The target is a bacterial glutamyl-tRNA amidotransferase.

Target sequence: MDVDGIGYGKMLRDDLKSALKEALKAGDSKKLSTLRLITAALKDRDIAARSKGNNDGINDDELLSMLQTMIKQRQESAKLYREGNRDELADAEEGEIITIRQFLPKQLDDAEVKEAIRTAMAETGAESVKDMGKVMGFLKEKYAGRMDFAAASASVKKLLLG

Starting minibinder: MSLWSIFVDVLIEILEIFRDNSRIRSLLLKIAKEFRRLRNIPRSTFKRIMKILVKIAKGGNITSSEAIRELRKVLEVLRRLRREEEEEEQ

Every structure and binding outcome described here comes from prediction, and none has been measured.

## Mutant 1: L29→N

In the binder's second helix, L29 rests against the target's Q73 and E76. What happens when this leucine becomes asparagine?

The modelled interface improves, and the mutant becomes the incumbent, the design on which further mutations are made. N29 still touches E76 and now forms a hydrogen bond to the backbone of Q73. Elsewhere, the binder's L11, R25 and R36 pick up contacts with the target's L80, R74 and K79 respectively, while its W4 leaves L80. A small amide probably suits this polar patch better than a hydrocarbon does.

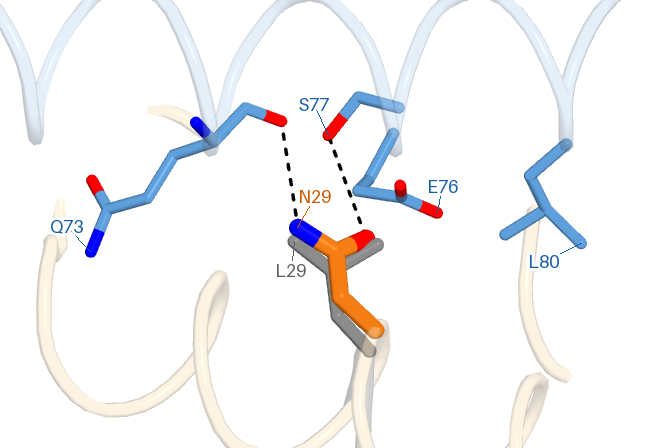
L29→N beside Q73, E76, S77 and L80, with the old side chain in gray, the new one in orange and the target's residues in blue. Each close-up shows one of several predicted models, with close polar atoms joined by dashes; a bond that most other predictions lack is treated as absent in the text.

## Mutant 2: V8→E

V8, in the binder's first helix, lies against the target's L80. How does glutamate fare in its place?

It makes a far poorer predicted binder, and the incumbent stays. The mutant has no reliable placement on the target, so its contacts cannot be described. A likely cause is that a carboxylate is costly to shield from water against a leucine, especially with the target's acidic E83 nearby.

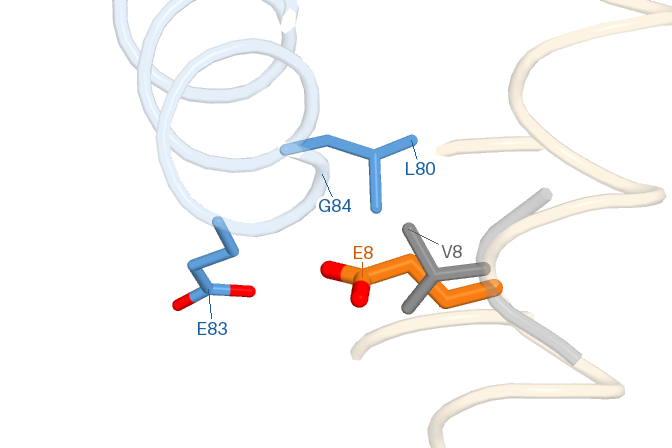
V8→E with the target's L80, E83 and G84.

## Mutant 3: D20→E

D20 sits in the loop after the binder's first helix and touches the target's L37. What does a longer acid do here?

The prediction hardly moves, and the mutation is not kept. E20 touches L37 just as aspartate did. Both end in a charged group, so the extra methylene presumably offers the leucine little that is new.

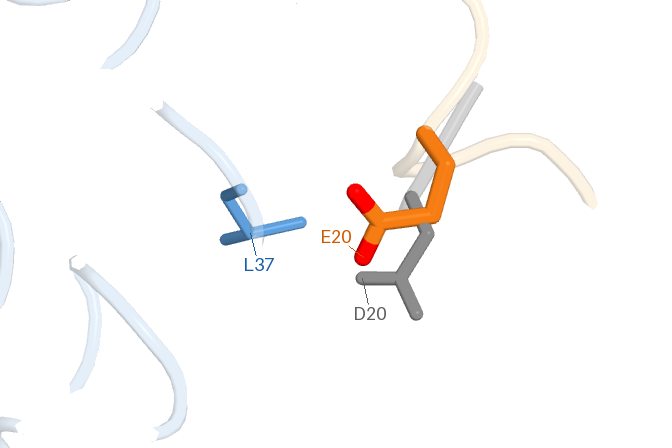
D20→E next to the target's L37.

## Mutant 4: S26→T

The binder's S26, in the second helix, only grazes the target's Q73. Does a change to threonine matter?

The modelled interface holds about level, so serine stays. T26 does form a hydrogen bond to Q73, but such a bond may gain little if it merely replaces one made to water.

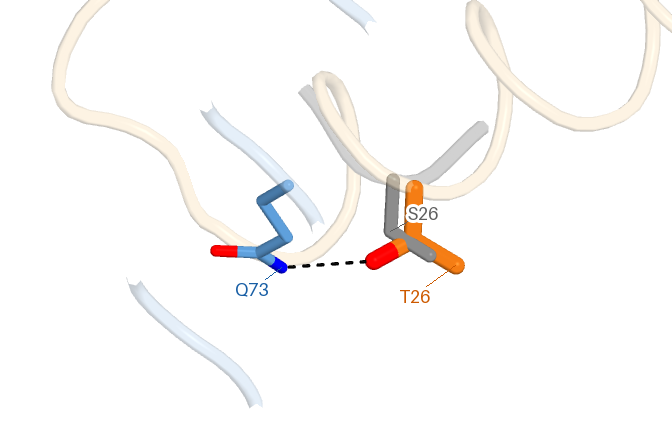
S26→T next to the target's Q73.

## Mutant 5: R25→H

R25, in the binder's second helix, lies along the target's Q73 and R74, close to the latter's positive charge. It also makes a hydrogen bond to S77 and a salt bridge with E93. What follows from putting histidine here?

The modelled interface deteriorates sharply, and the mutant is dropped. No dependable bound arrangement emerges. Histidine is shorter and mostly uncharged, so it probably cannot serve S77 and E93 as arginine does.

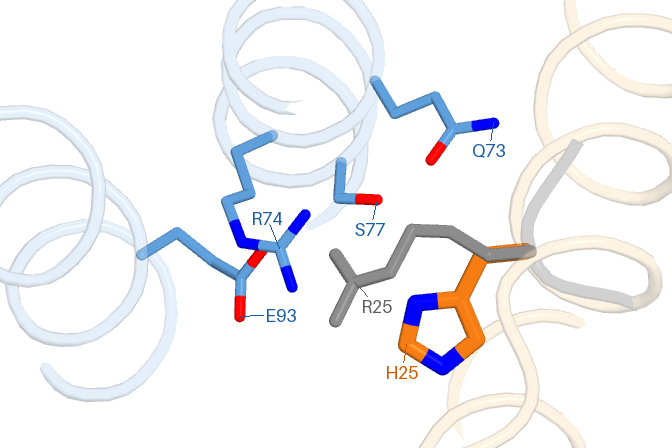
R25→H, laid onto the incumbent's pose, with the target's Q73, R74, S77 and E93.

## Mutant 6: L15→M

In the incumbent, L15 of the first helix nestles against the target's S77 and Y81. How does methionine compare?

The two are about equal as predicted binders, and leucine is retained. M15 meets the same target residues, although the binder's I12 loses touch with the target's L80. Either nonpolar side chain appears able to fill this space.

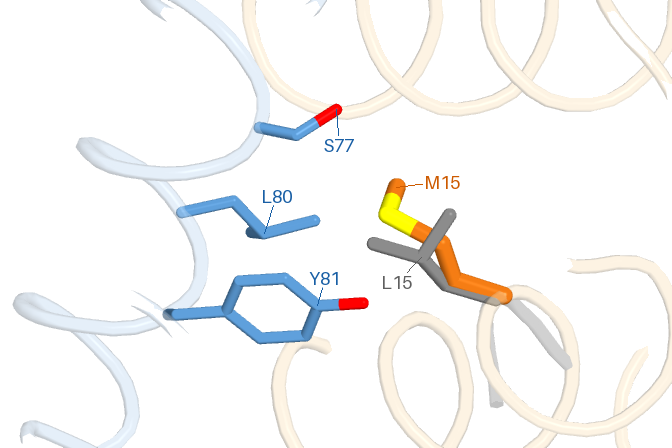
L15→M with the target's S77, L80 and Y81.

## Mutant 7: R25→Q

The binder's R25 bonds with the target's S77 and E93 while leaning on Q73 and R74. What if it becomes glutamine?

This is a much poorer predicted binder, with no trustworthy position on the target, and the incumbent stands. Glutamine can donate hydrogen bonds and would remove the repulsion from R74. Arginine's reach and its pairing with E93 seem to be worth much more.

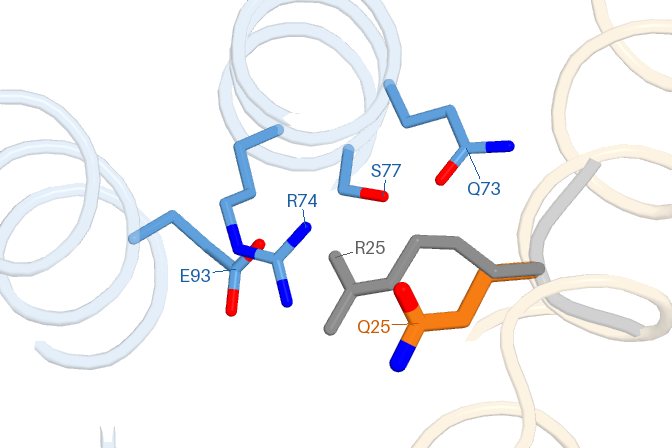
R25→Q, superimposed on the incumbent's pose, with the target's Q73, R74, S77 and E93.

## Mutant 8: N29→E

The binder's N29 forms a hydrogen bond to the target's Q73 backbone and touches E76. What is the effect of glutamate at this position?

The modelled interface deteriorates badly, so asparagine remains. E29 still touches E76, but this now brings like charges together, and the backbone bond is gone. Repulsion and the loss of a hydrogen-bond donor probably both contribute. Leucine, asparagine and glutamate together suggest that this spot wants a neutral polar group.

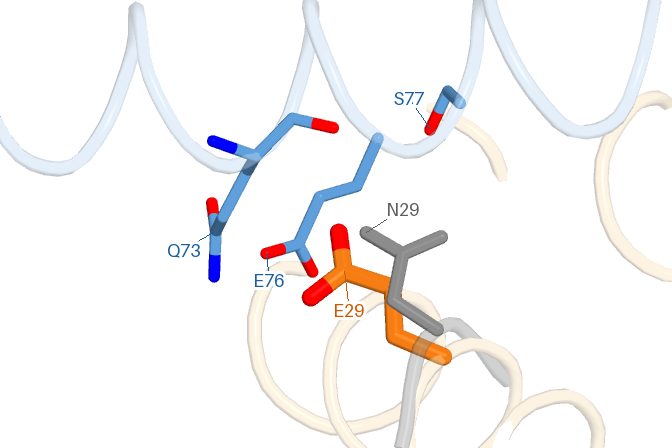
N29→E with the target's Q73, E76 and S77.

## Mutant 9: D20→Y

The binder's loop residue D20 is in contact with the target's L37. How does tyrosine do there?

The mutant is a better predicted binder and takes over as the incumbent. Y20 has the same partner, L37, so the pattern of contacts does not explain the gain. Plausibly an aromatic ring covers the leucine with more nonpolar surface than either aspartate or glutamate can.

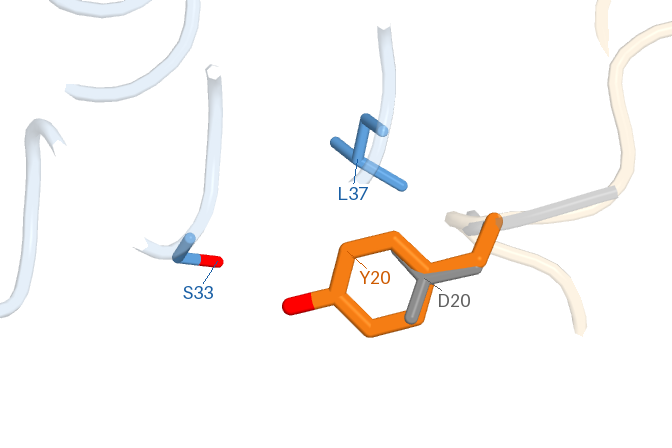
D20→Y with the target's S33 and L37.

## Mutant 10: R25→K

The binder's R25 touches the target's Q73 and R74 and bonds with S77 and E93. What happens with lysine, the other strongly basic residue?

The modelled interface deteriorates steeply, and arginine is kept. K25 stays against Q73 and near the like charge of R74, but loses the bonds to S77 and E93. The binder's S22 gains a backbone hydrogen bond to Q73, while its E16 loses a salt bridge with the target's R86 and its N29 loses a hydrogen bond to S77, both present in the incumbent. Taken with histidine and glutamine, this suggests that the site depends on arginine's long reach and broad guanidinium group, and that positive charge alone is not enough.

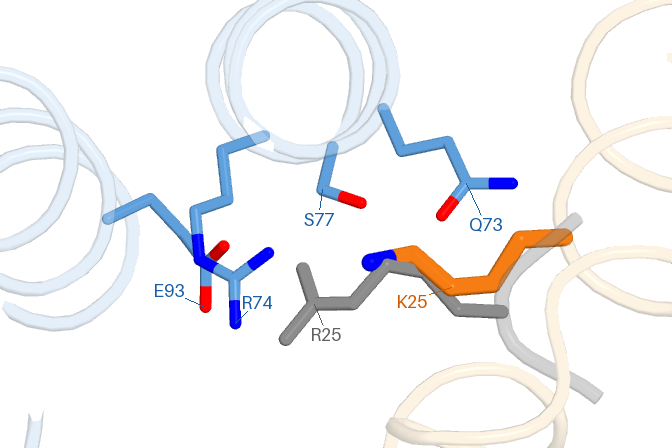
R25→K with the target's Q73, R74, S77 and E93.

## Mutant 11: I12→A

From the binder's first helix, I12 presses against the target's L80, Y81 and R86. What does trimming it to alanine do?

The result is a poorer predicted binder, which is set aside. A12 reaches only Y81, and the binder's R36 also slips away from the target's K79. A methyl group likely leaves empty the space that isoleucine filled.

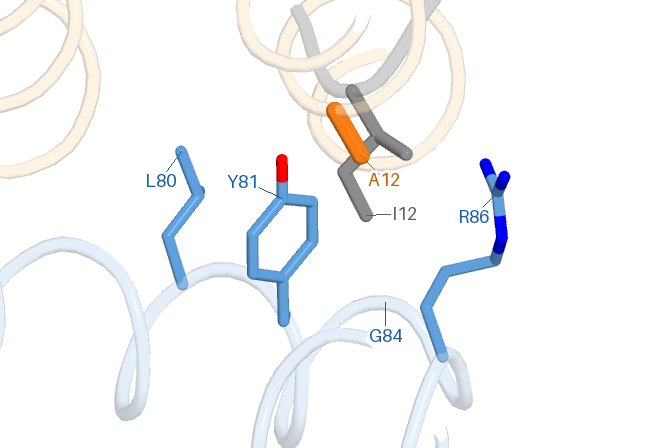
I12→A with the target's L80, Y81, G84 and R86.

## Mutant 12: S22→E

S22, at the start of the binder's second helix, just brushes the target's Q73. How does the design respond to glutamate here?

The modelled interface improves, making this mutant the incumbent. E22 forms a salt bridge with the target's R74, and the binder's N29 adds a hydrogen bond to Q73. The acid probably helps by pairing with a positive charge, and it may also ease the repulsion between R74 and the binder's R25.

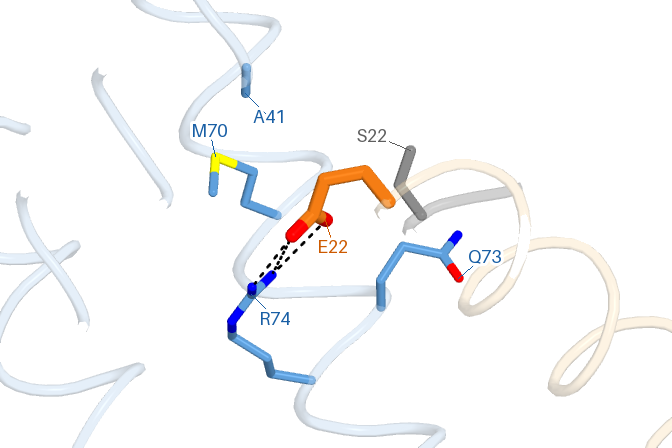
S22→E with the target's A41, M70, Q73 and R74.

## Mutant 13: V8→I

The binder's V8 sits against the target's L80. What difference does the slightly larger isoleucine make?

Predicted binding is essentially unchanged, and valine stays. I8 keeps the contact with L80. Set beside the glutamate result, this suggests that nonpolar character matters more here than a small change in size.

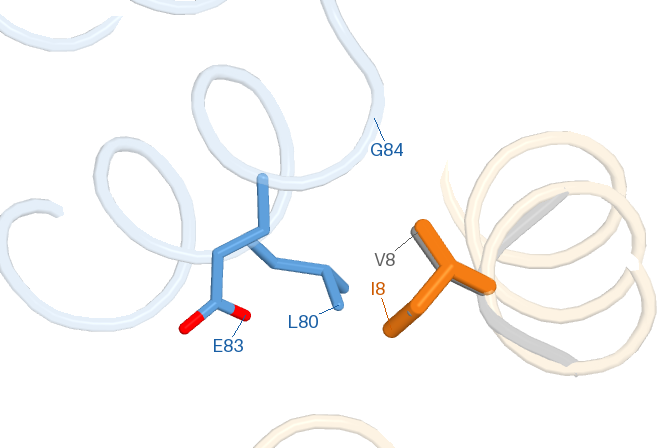
V8→I with the target's L80, E83 and G84.

## Mutant 14: L81→V

The binder's L81 lies in its fourth helix and has no lasting contact with the target. Does replacing it with valine have an effect?

The modelled interface is much the same, and the mutation is not adopted. V81 also stays clear of the target, which likely explains the indifference.

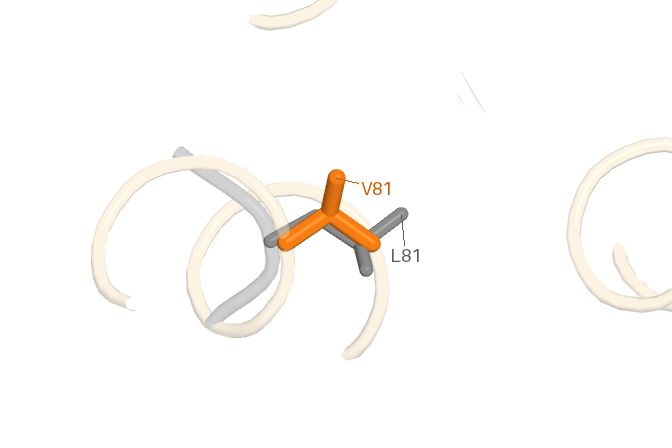
L81→V in the binder, with no target residue near enough to be drawn.

## Mutant 15: K33→R

K33, in the binder's second helix, makes no consistent contact with the target. What comes of swapping it for arginine?

As a predicted binder the mutant is on a par with the incumbent, which remains in place. R33 forms a salt bridge with the target's E76, but without clear benefit, perhaps because holding a flexible, well-hydrated side chain still costs about as much as the pairing returns.

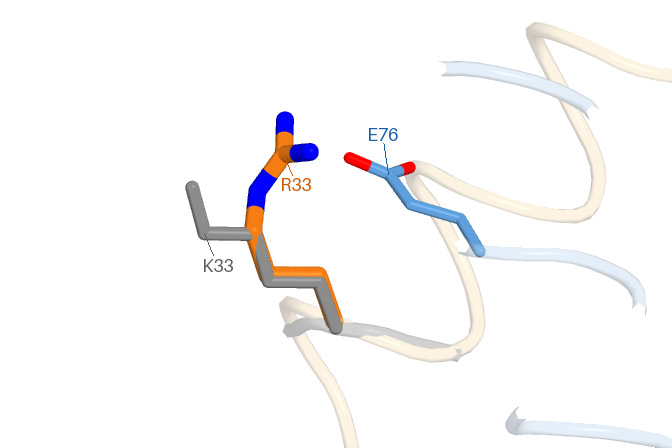
K33→R next to the target's E76.

## What the target wants

The best design is mutant 12, which carries L29→N/D20→Y/S22→E. It is a far better predicted binder than the starting design, and its interface is modelled with confidence.

Final sequence: MSLWSIFVDVLIEILEIFRYNERIRSLLNKIAKEFRRLRNIPRSTFKRIMKILVKIAKGGNITSSEAIRELRKVLEVLRRLRREEEEEEQ

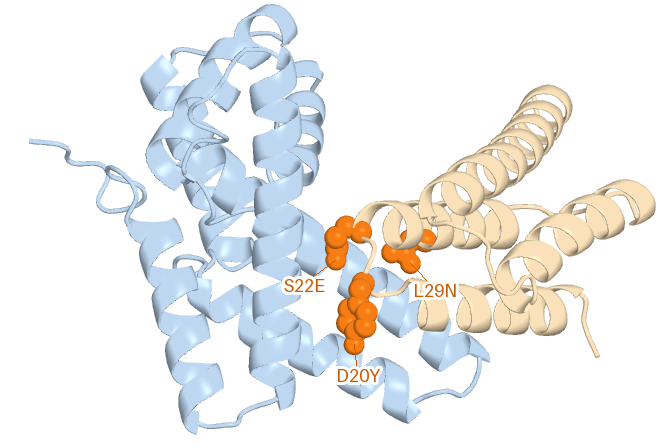
The whole final complex, with the target in pale blue, the binder in pale orange and the side chains that differ from the start as orange spheres.

The predictions favor a nonpolar face on the binder's first helix, where V8, L11, I12 and L15 cover the target's L80 and Y81. Isoleucine serves as well as valine at 8, and methionine as well as leucine at 15, while position 12 needs more bulk than alanine. In the following loop, tyrosine at 20 suits the target's L37 better than either acid.

On the second helix, they favor specific polar partners: arginine at 25 for the target's S77 and E93, asparagine at 29 for Q73 and S77, and glutamate at 22 for R74. The binder's E16, R19 and R36 also form modelled salt bridges, with the target's R86, E93/E96 and E83 respectively, though these positions were never varied.

The predictions argue against an acid at binder position 8 or 29, and against replacing R25, even with lysine. An added polar contact is no guarantee of gain, since those from positions 26 and 33 leave predicted binding about where it was.